Changing a nanobody against a Desulfovibrio response regulatory domain

The starting design was a nanobody modelled against a response regulatory domain-containing protein from Desulfovibrio, which it met with both its CDR loops and its framework. Every structure and effect described here was computed rather than measured. Residues are numbered sequentially along each chain, with no antibody scheme.

Target: MLLIANKATQSPDDQNQNPEAPMQKHILLVDSDAESLNRMSQVLRQSNYQVSVASSCDESLHLVNNCKPDCIIFDVELQGTSGTILYSRLRRNSQTRDIPAIVCTNVGPRPVCFGTGVPVLSKNCPGDVLLGAVSAAVAC

Starting nanobody: EVQLVESGGGVVQPGGSLRLSCVASRITVKDYSNAWYRQTPGNQRDWLATIQPNGKTIYADSVKGRFTVSRDNAKNTVYLQMNSLRPEDTALYYCRDNHYFYWGQGTLVTVSS

Predicted starting complex, target first:
Amino acid sequence: MLLIANKATQSPDDQNQNPEAPMQKHILLVDSDAESLNRMSQVLRQSNYQVSVASSCDESLHLVNNCKPDCIIFDVELQGTSGTILYSRLRRNSQTRDIPAIVCTNVGPRPVCFGTGVPVLSKNCPGDVLLGAVSAAVAC
Amino acid sequence: EVQLVESGGGVVQPGGSLRLSCVASRITVKDYSNAWYRQTPGNQRDWLATIQPNGKTIYADSVKGRFTVSRDNAKNTVYLQMNSLRPEDTALYYCRDNHYFYWGQGTLVTVSS
């Protein structure tokens, strides 16, 4: 079933102006690759998530402290640093250590430094797989 | 086809000011966040400032208090006002839209005595 092909009601403005999302969950998406950012942000926005984006560790940390997202999705391969460094910094800060995290990456033999229970997805996974992981993460 | 065009860069003395502009076409700057970055040779792009659709702004610590991001919706333009410029602010400055994640070509700022 193709629930995502509803073009008549899927303008980007509907997510920002839609009163039907008063308890909108906020996702921080961290990736340095523009194609991945575009695809994943569109999947998330179409499901009425508020999406903030960052492409570096520094930008991510400032956004997290300012916006307090309900979930962080990050790539292991970040420009100029590793996603494991971002994850470590988030977990060392008492104000951010409890924010649910999801790894979304296509690279690496394994995510060796993440805590137990951190989902690891392929960047090419179907949109409903991504949404399922996010829904579980934000539900506690 | 989305385009972002940065302008306003140039050579300025330390302590001086510049205003950068980012003119967008085929997207509407008020609907999504927009961000400014800068890059020095051999380094990754550093995030500087973000303006959100509701007008809220966020700044990197290195520029907070000196730089101001703003938006003119009628001109479909995002600005970066840079005050109290320092030699370490010398870089190529880029804007990015956070809808399609396009970058502009960049505008060069040189701060030298």
């Amino acid at each position: 079933m193709l629930l995502i092909a509803n073009k008549a009601t899927q303008s980007p403005d509907d997510q920002n102006q839609n009163p039907e999302a008063p308890m909108q969950k906020h996702i921080l998406l961290v990736d340095s690759d523009a194609e991945s950012l575009n695809r994943m942000s569109q999947v998330l926005r179409q499901s009425n998530y508020q999406v903030s984006v960052a492409s570096s560790c520094d930008e991510s940390l400032h956004l997290v402290n300012n916006c307090k997202p309900d979930c962080i999705i990050f790539d292991v391969e970040l420009q100029g640093t590793s996603g494991t460094i971002l994850y470590s910094r988030l977990r060392r800060n008492s104000q951010t250590r409890d924010i649910p995290a999801i790894v979304c990456t296509n690279v690496g033999p394994r995510p060796v430094c993440f805590g137990t229970g951190v989902p690891v997805l392929s960047k090419n996974c179907p949109g409903d797989v991504l949404l399922g992981a996010v829904s579980a993460a934000v539900a506690c | 086809e989305v385009q972002l065009v940065e302008s306003g860069g140039g050579v300025v003395q330390p302590g001086g000011s510049l205003r950068l502009s980012c003119v967008a076409s085929r997207i509407t700057v008020k609907d999504y966040s927009n961000a400014w970055y800068r890059q020095t040779p051999g380094n990754q792009r550093d995030w500087l400032a973000t303006i959100q659709p509701n007008g809220k702004t966020i700044y990197a610590d290195s520029v907070k208090g000196r730089f101001t991001v703003s938006r003119d919706n009628a001109k479909n333009t995002v600005y970066l006002q840079m005050n109290s410029l320092r030699p370490e602010d010398t870089a190529l400055y880029y804007c990015r839209d956070n809808h399609y994640f396009y970058w502009g070509q960049g505008t060069l700022v040189t701060v030298s005595s």

CDR3 lay against one target helix and a nearby strand. There the binder's Phe101 covered target Ala34, Leu37, Asn38, Ser41 and Val53, while its Asn98 made a backbone hydrogen bond to target Arg45 and its Arg96 bonded to the target's Ser55 loop. A second target helix, carrying Glu59, His62, Leu63 and Asn66, faced framework residues Tyr37, Trp47 and Asp61 and Ile58 of CDR2. Each mutant was made from the current lead, initially this design, and compared with it. All changes were in the binder.

The first mutant combined Gln52→Ile in CDR2 with Phe101→Tyr in CDR3 and was computed to be neutral. Ile52, like the glutamine, only grazed the second helix. The tyrosine stayed on target Ala34, Leu37 and Val53 but left Asn38 and Ser41, while binder Lys56 gained a hydrogen bond to target Asn66. Gains and losses may have cancelled, and the starting design remained the lead.

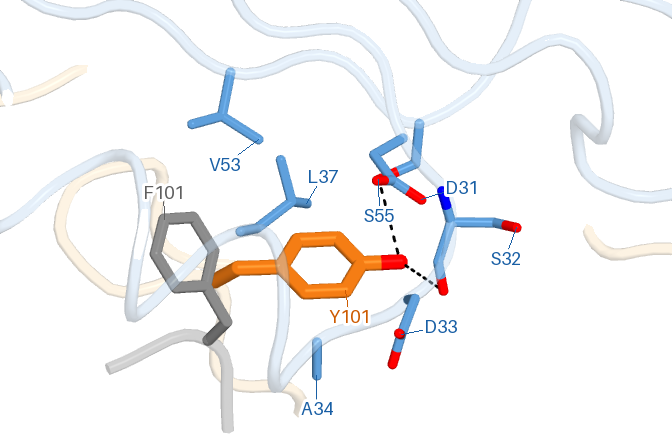
Phe101→Tyr near target Ala34, Leu37 and Val53, with the old side chain gray, the new one orange and target residues blue. Dashes in these pictures mark polar contacts in a single prediction; the description keeps to bonds found in a majority of the models.

His99→Asn, in CDR3, was expected neither to help nor to hurt. The histidine had brushed target Asn38, Ser41, Gln42 and Arg45, and the asparagine formed a hydrogen bond to Arg45. An amide suits that polar surface, but the bond brought no overall gain and the change was set aside.

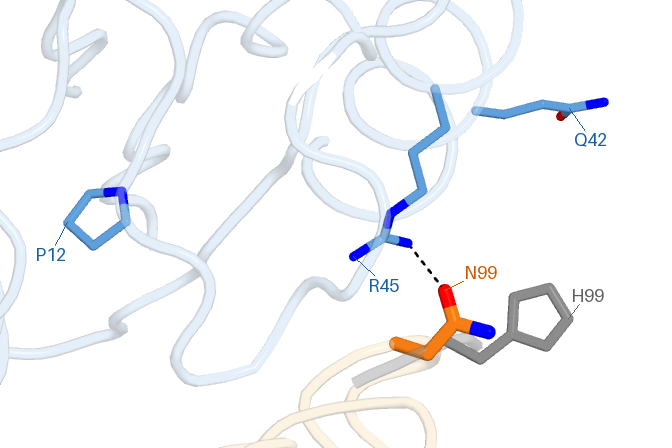
His99→Asn beside target Pro12, Gln42 and Arg45.

Pairing Tyr32→Ile in CDR1 with Phe101→Tyr was disfavored by the calculation. Tyr32 had rested on target Pro12 and Arg45, and Phe101 on the first helix. The mutant could not be placed reliably, so its contacts were unknown and neither change could be singled out.

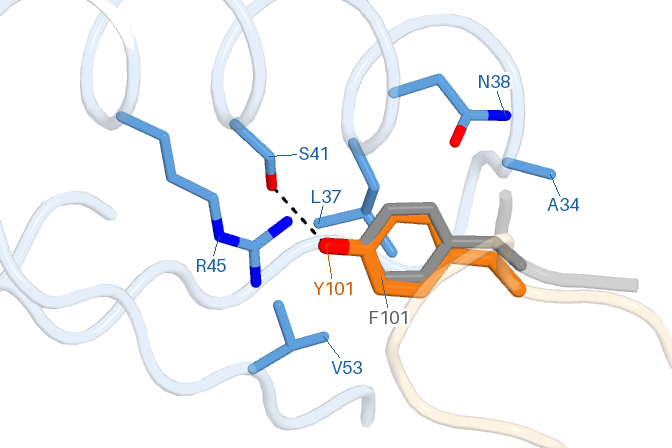
Phe101→Tyr among target Ala34, Leu37, Asn38, Ser41 and Val53.

Phe101→Leu alone was expected to hurt, and again the binder's position was uncertain. Leucine is still hydrophobic but offers less surface than a ring, so this design may have relied on broad coverage around target Leu37 and Val53.

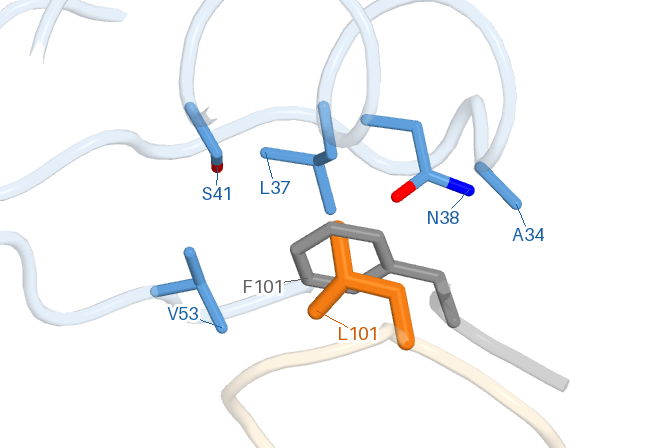
Phe101→Leu with target Ala34, Leu37, Asn38, Ser41 and Val53.

Phe101→Glu was computed to be strongly unfavorable, with no dependable model of the complex. A carboxylate in the ring's place would face nonpolar target Ala34, Leu37 and Val53, and the cost of stripping its water there is a plausible reason.

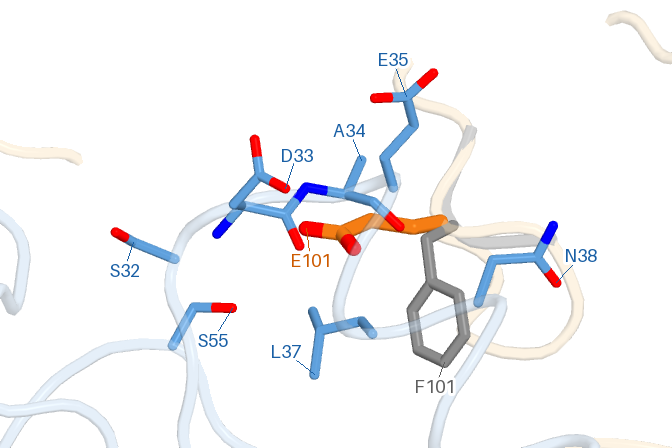
Phe101→Glu laid onto the earlier design's pose, near target Asp33, Ala34, Glu35 and Leu37.

The calculation also strongly disfavored His99→Asp, which had no settled pose. Nearby target Arg45 might have seemed a natural partner for an acid. Since the similarly sized asparagine had been tolerated, the charge was the likely problem.

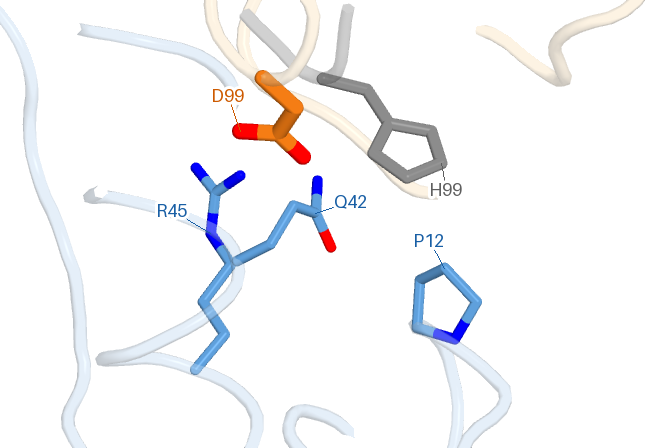
His99→Asp laid onto the earlier design's pose, with target Pro12, Gln42 and Arg45.

Pro53→Asp, in CDR2, was expected to help and gave a new lead. Neither residue made lasting contact with the target. The binder's neighboring Gln52, however, now packed against target Leu63 and hydrogen-bonded to Asn66, and its Trp47 reached target Asp58, although its Tyr32 left target Arg45. Replacing the rigid proline perhaps let the loop settle against the second helix.

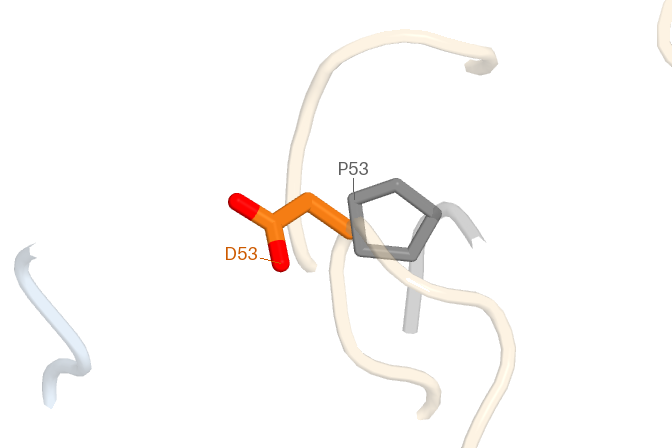
Pro53→Asp, with no target residue close enough to be drawn.

On this new lead, Gln52→Tyr was computed to be unfavorable. The ring kept the contact with target Leu63, but the bond to Asn66 disappeared and the binder shifted. Isoleucine had been tolerated here in a paired change before that bond existed, so the cost probably reflected the lost amide pairing, the extra bulk, or both.

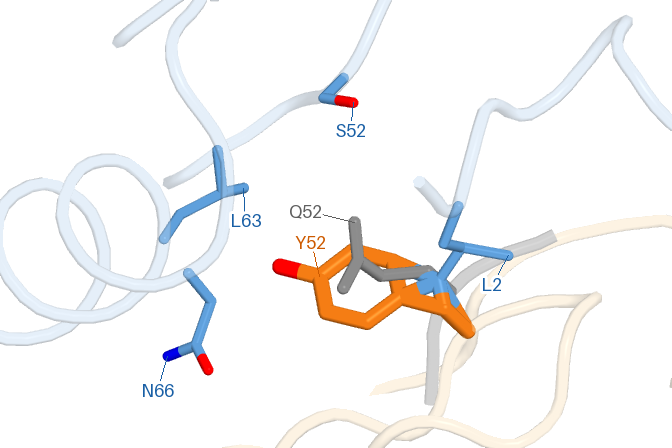
Gln52→Tyr near target Leu63 and Asn66.

Ser33→Gly, in CDR1, was favored by the calculation and joined Asp53 in the current lead. This position also had no persistent target contact before or after. Binder Tyr32 returned to target Arg45, and binder Tyr37 added a hydrogen bond to target Ser56 and packing against Glu59. Glycine's backbone freedom may have allowed these adjustments.

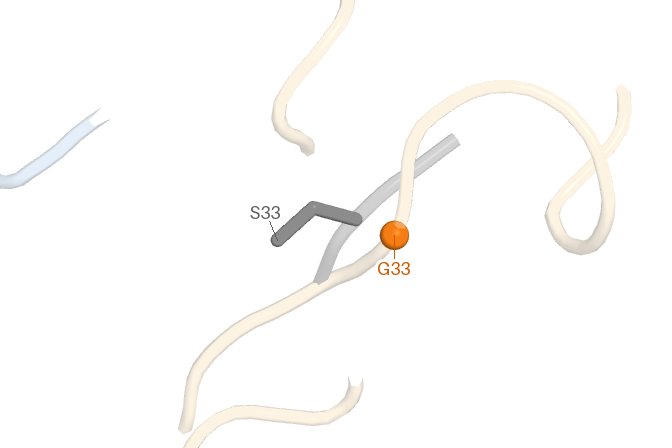
Ser33→Gly, with no target residue near enough to appear.

Together, Ala35→Thr in CDR1 and Arg96→Tyr in CDR3 were expected to hurt badly. Ala35 had only skimmed target Glu59, whereas Arg96 by now formed a salt bridge with it as well as the bond to Ser55. No trustworthy pose emerged. Tyrosine cannot replace that positive charge, though crowding by the threonine may also have contributed.

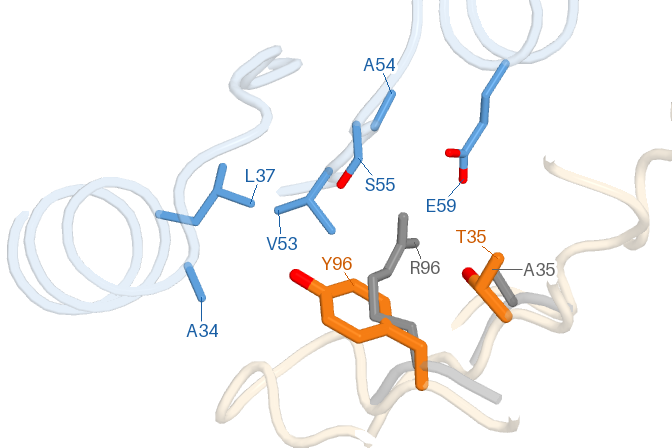
Arg96→Tyr and Ala35→Thr around target Val53, Ser55 and Glu59.

The CDR2 pair Thr50→Ile and Ile58→Leu was computed to be very unfavorable. Leu58 kept isoleucine's contacts with target His62, Leu63 and Asn66. Ile50 leaned on target Leu63, but without a hydroxyl it lost threonine's bond to Glu59, and binder Asp61 lost its bond to target His62. Depriving Glu59 of a donor was a likely cause, although the changes were not tested separately.

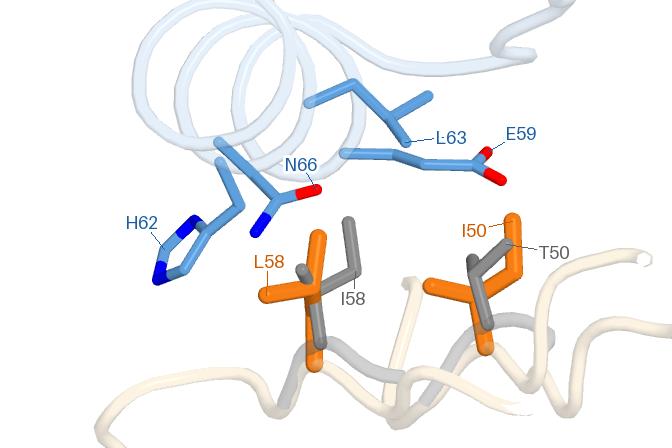
Ile58→Leu and Thr50→Ile against target Glu59, His62, Leu63 and Asn66.

Phe101→Leu, tried again on the lead carrying Gly33 and Asp53, was neither favored nor disfavored and was not kept. The leucine retained target Leu37, Asn38 and Val53 while giving up Ala34 and Ser41, and binder His99 gained a bond to target Arg45. Better support elsewhere may have made the ring less necessary than in the starting design.

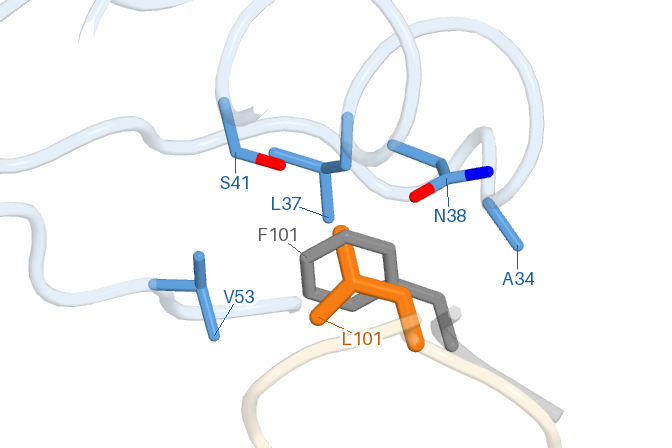
Phe101→Leu beside target Ala34, Leu37, Asn38, Ser41 and Val53.

Arg96→Leu with Phe101→Tyr was heavily disfavored by the calculation, and the complex could not be modelled with confidence. Leucine can offer nothing polar to target Ser55 or Glu59. Both mutants lacking Arg96 had fared badly, which pointed to the arginine, although each carried a second change.

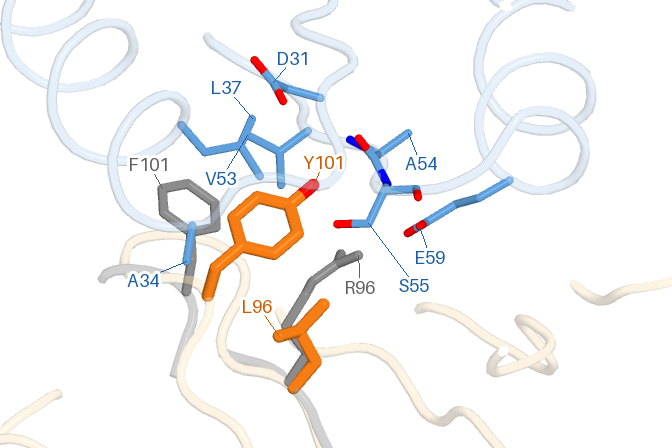
Phe101→Tyr and Arg96→Leu laid onto the earlier design's pose, with target Leu37, Val53, Ser55 and Glu59.

Lys56→Leu and Tyr59→Arg, both in CDR2, were together expected to hurt. Position 56 lost its faint contact with target Asn66, and at position 59 a backbone hydrogen bond to target His62 dwindled to a light touch. Since that bond did not use the side chain, the loop may have moved slightly.

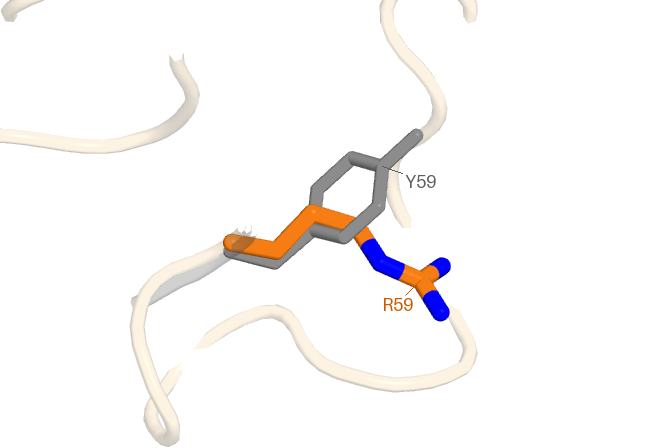
Tyr59→Arg, with no target residue within drawing range.

Ile58→Trp was computed to be highly unfavorable and left the binder without a reliable placement. Isoleucine had fitted against target His62, Leu63 and Asn66, contacts that leucine had also managed. The much larger indole probably had too little room against this helix.

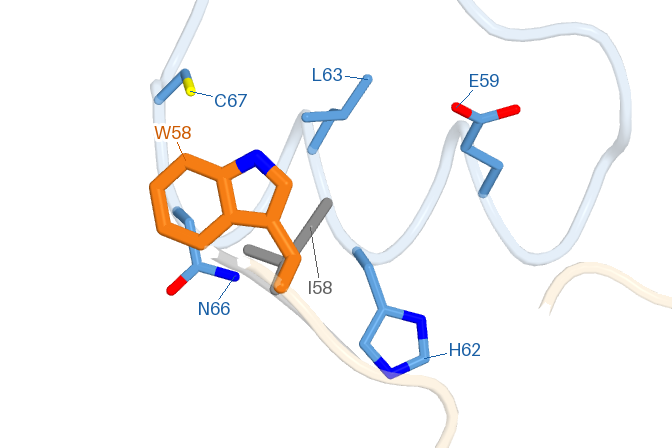
Ile58→Trp among target Glu59, His62, Leu63, Asn66 and Cys67.

Combining His99→Asn with Phe101→Ala was favored by the calculation, and both changes entered the lead. Alanine kept only target Leu37 from the ring's broad patch. Where histidine had made glancing contact, however, Asn99 formed backbone hydrogen bonds with target Ser41, Gln42 and Arg45 and side-chain bonds to the last two. Binder Tyr100 added a backbone bond to target Asn38, while binder Tyr59 and Asp61 lost their bonds to target His62. Removing the ring may have let CDR3 approach the first helix, but Asn99 alone had been tested only in the starting design, so the credit stayed with the pair.

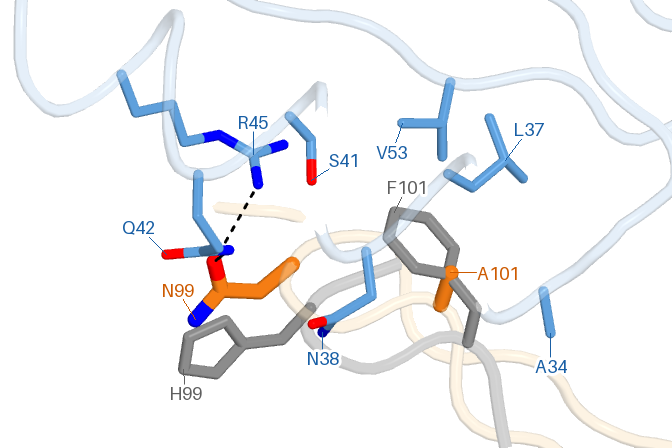
Phe101→Ala and His99→Asn along target Leu37, Asn38, Ser41, Gln42 and Arg45.

Tyr32→Ile on its own was computed to make little difference and was not adopted. Isoleucine lost the tyrosine's contact with target Arg45, but binder Asn99 and Tyr100 now packed against that arginine. This may have compensated, even though CDR3 also lost backbone bonds to target Gln42 and Arg45.

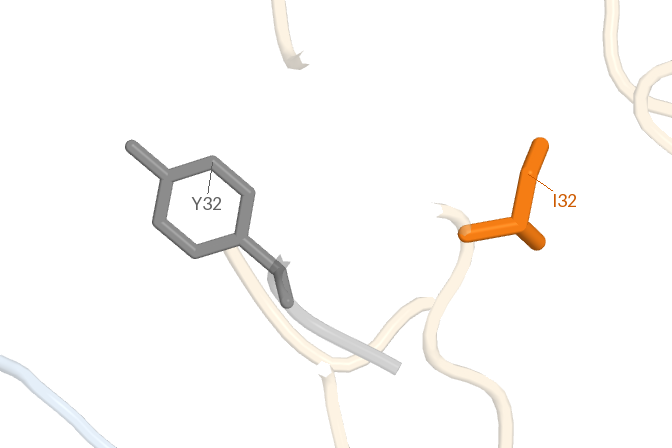
Tyr32→Ile, with the old binder laid onto the new pose and no target residue close enough to be drawn.

The best design overall therefore carried Ser33→Gly, Pro53→Asp, His99→Asn and Phe101→Ala. The calculation favored it by a wide margin over the start and modelled its interface confidently.

Final nanobody: EVQLVESGGGVVQPGGSLRLSCVASRITVKDYGNAWYRQTPGNQRDWLATIQDNGKTIYADSVKGRFTVSRDNAKNTVYLQMNSLRPEDTALYYCRDNNYAYWGQGTLVTVSS

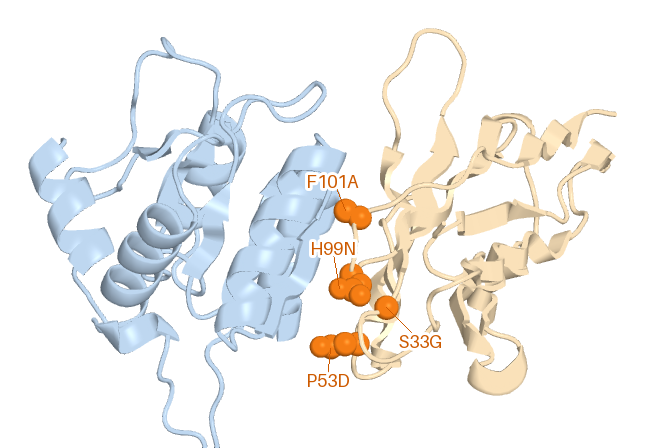
The final complex, with the target pale blue, the binder pale orange and side chains differing from the start as orange spheres.

Against this target, the predictions favored surrounding its Glu59 and the Ser55–Ser56 loop with polar partners: a positive arginine at binder position 96 and hydroxyls at 37 and 50. Along the second helix they favored a compact aliphatic residue at binder position 58 and glutamine at 52 to pair with target Asn66, with framework Trp47 lying across target Asp58, Glu59 and His62. Along the first helix, they favored a neutral amide at binder position 99 together with a small residue at 101, with CDR3 hydrogen-bonding from target Asn38 to Arg45. Away from direct contact, glycine at binder position 33 and aspartate at 53 were preferred, probably for their effect on loop shape. The predictions argued against acids at binder positions 99 and 101, large rings at 52 and 58, and combinations that stripped target Glu59 of a polar partner.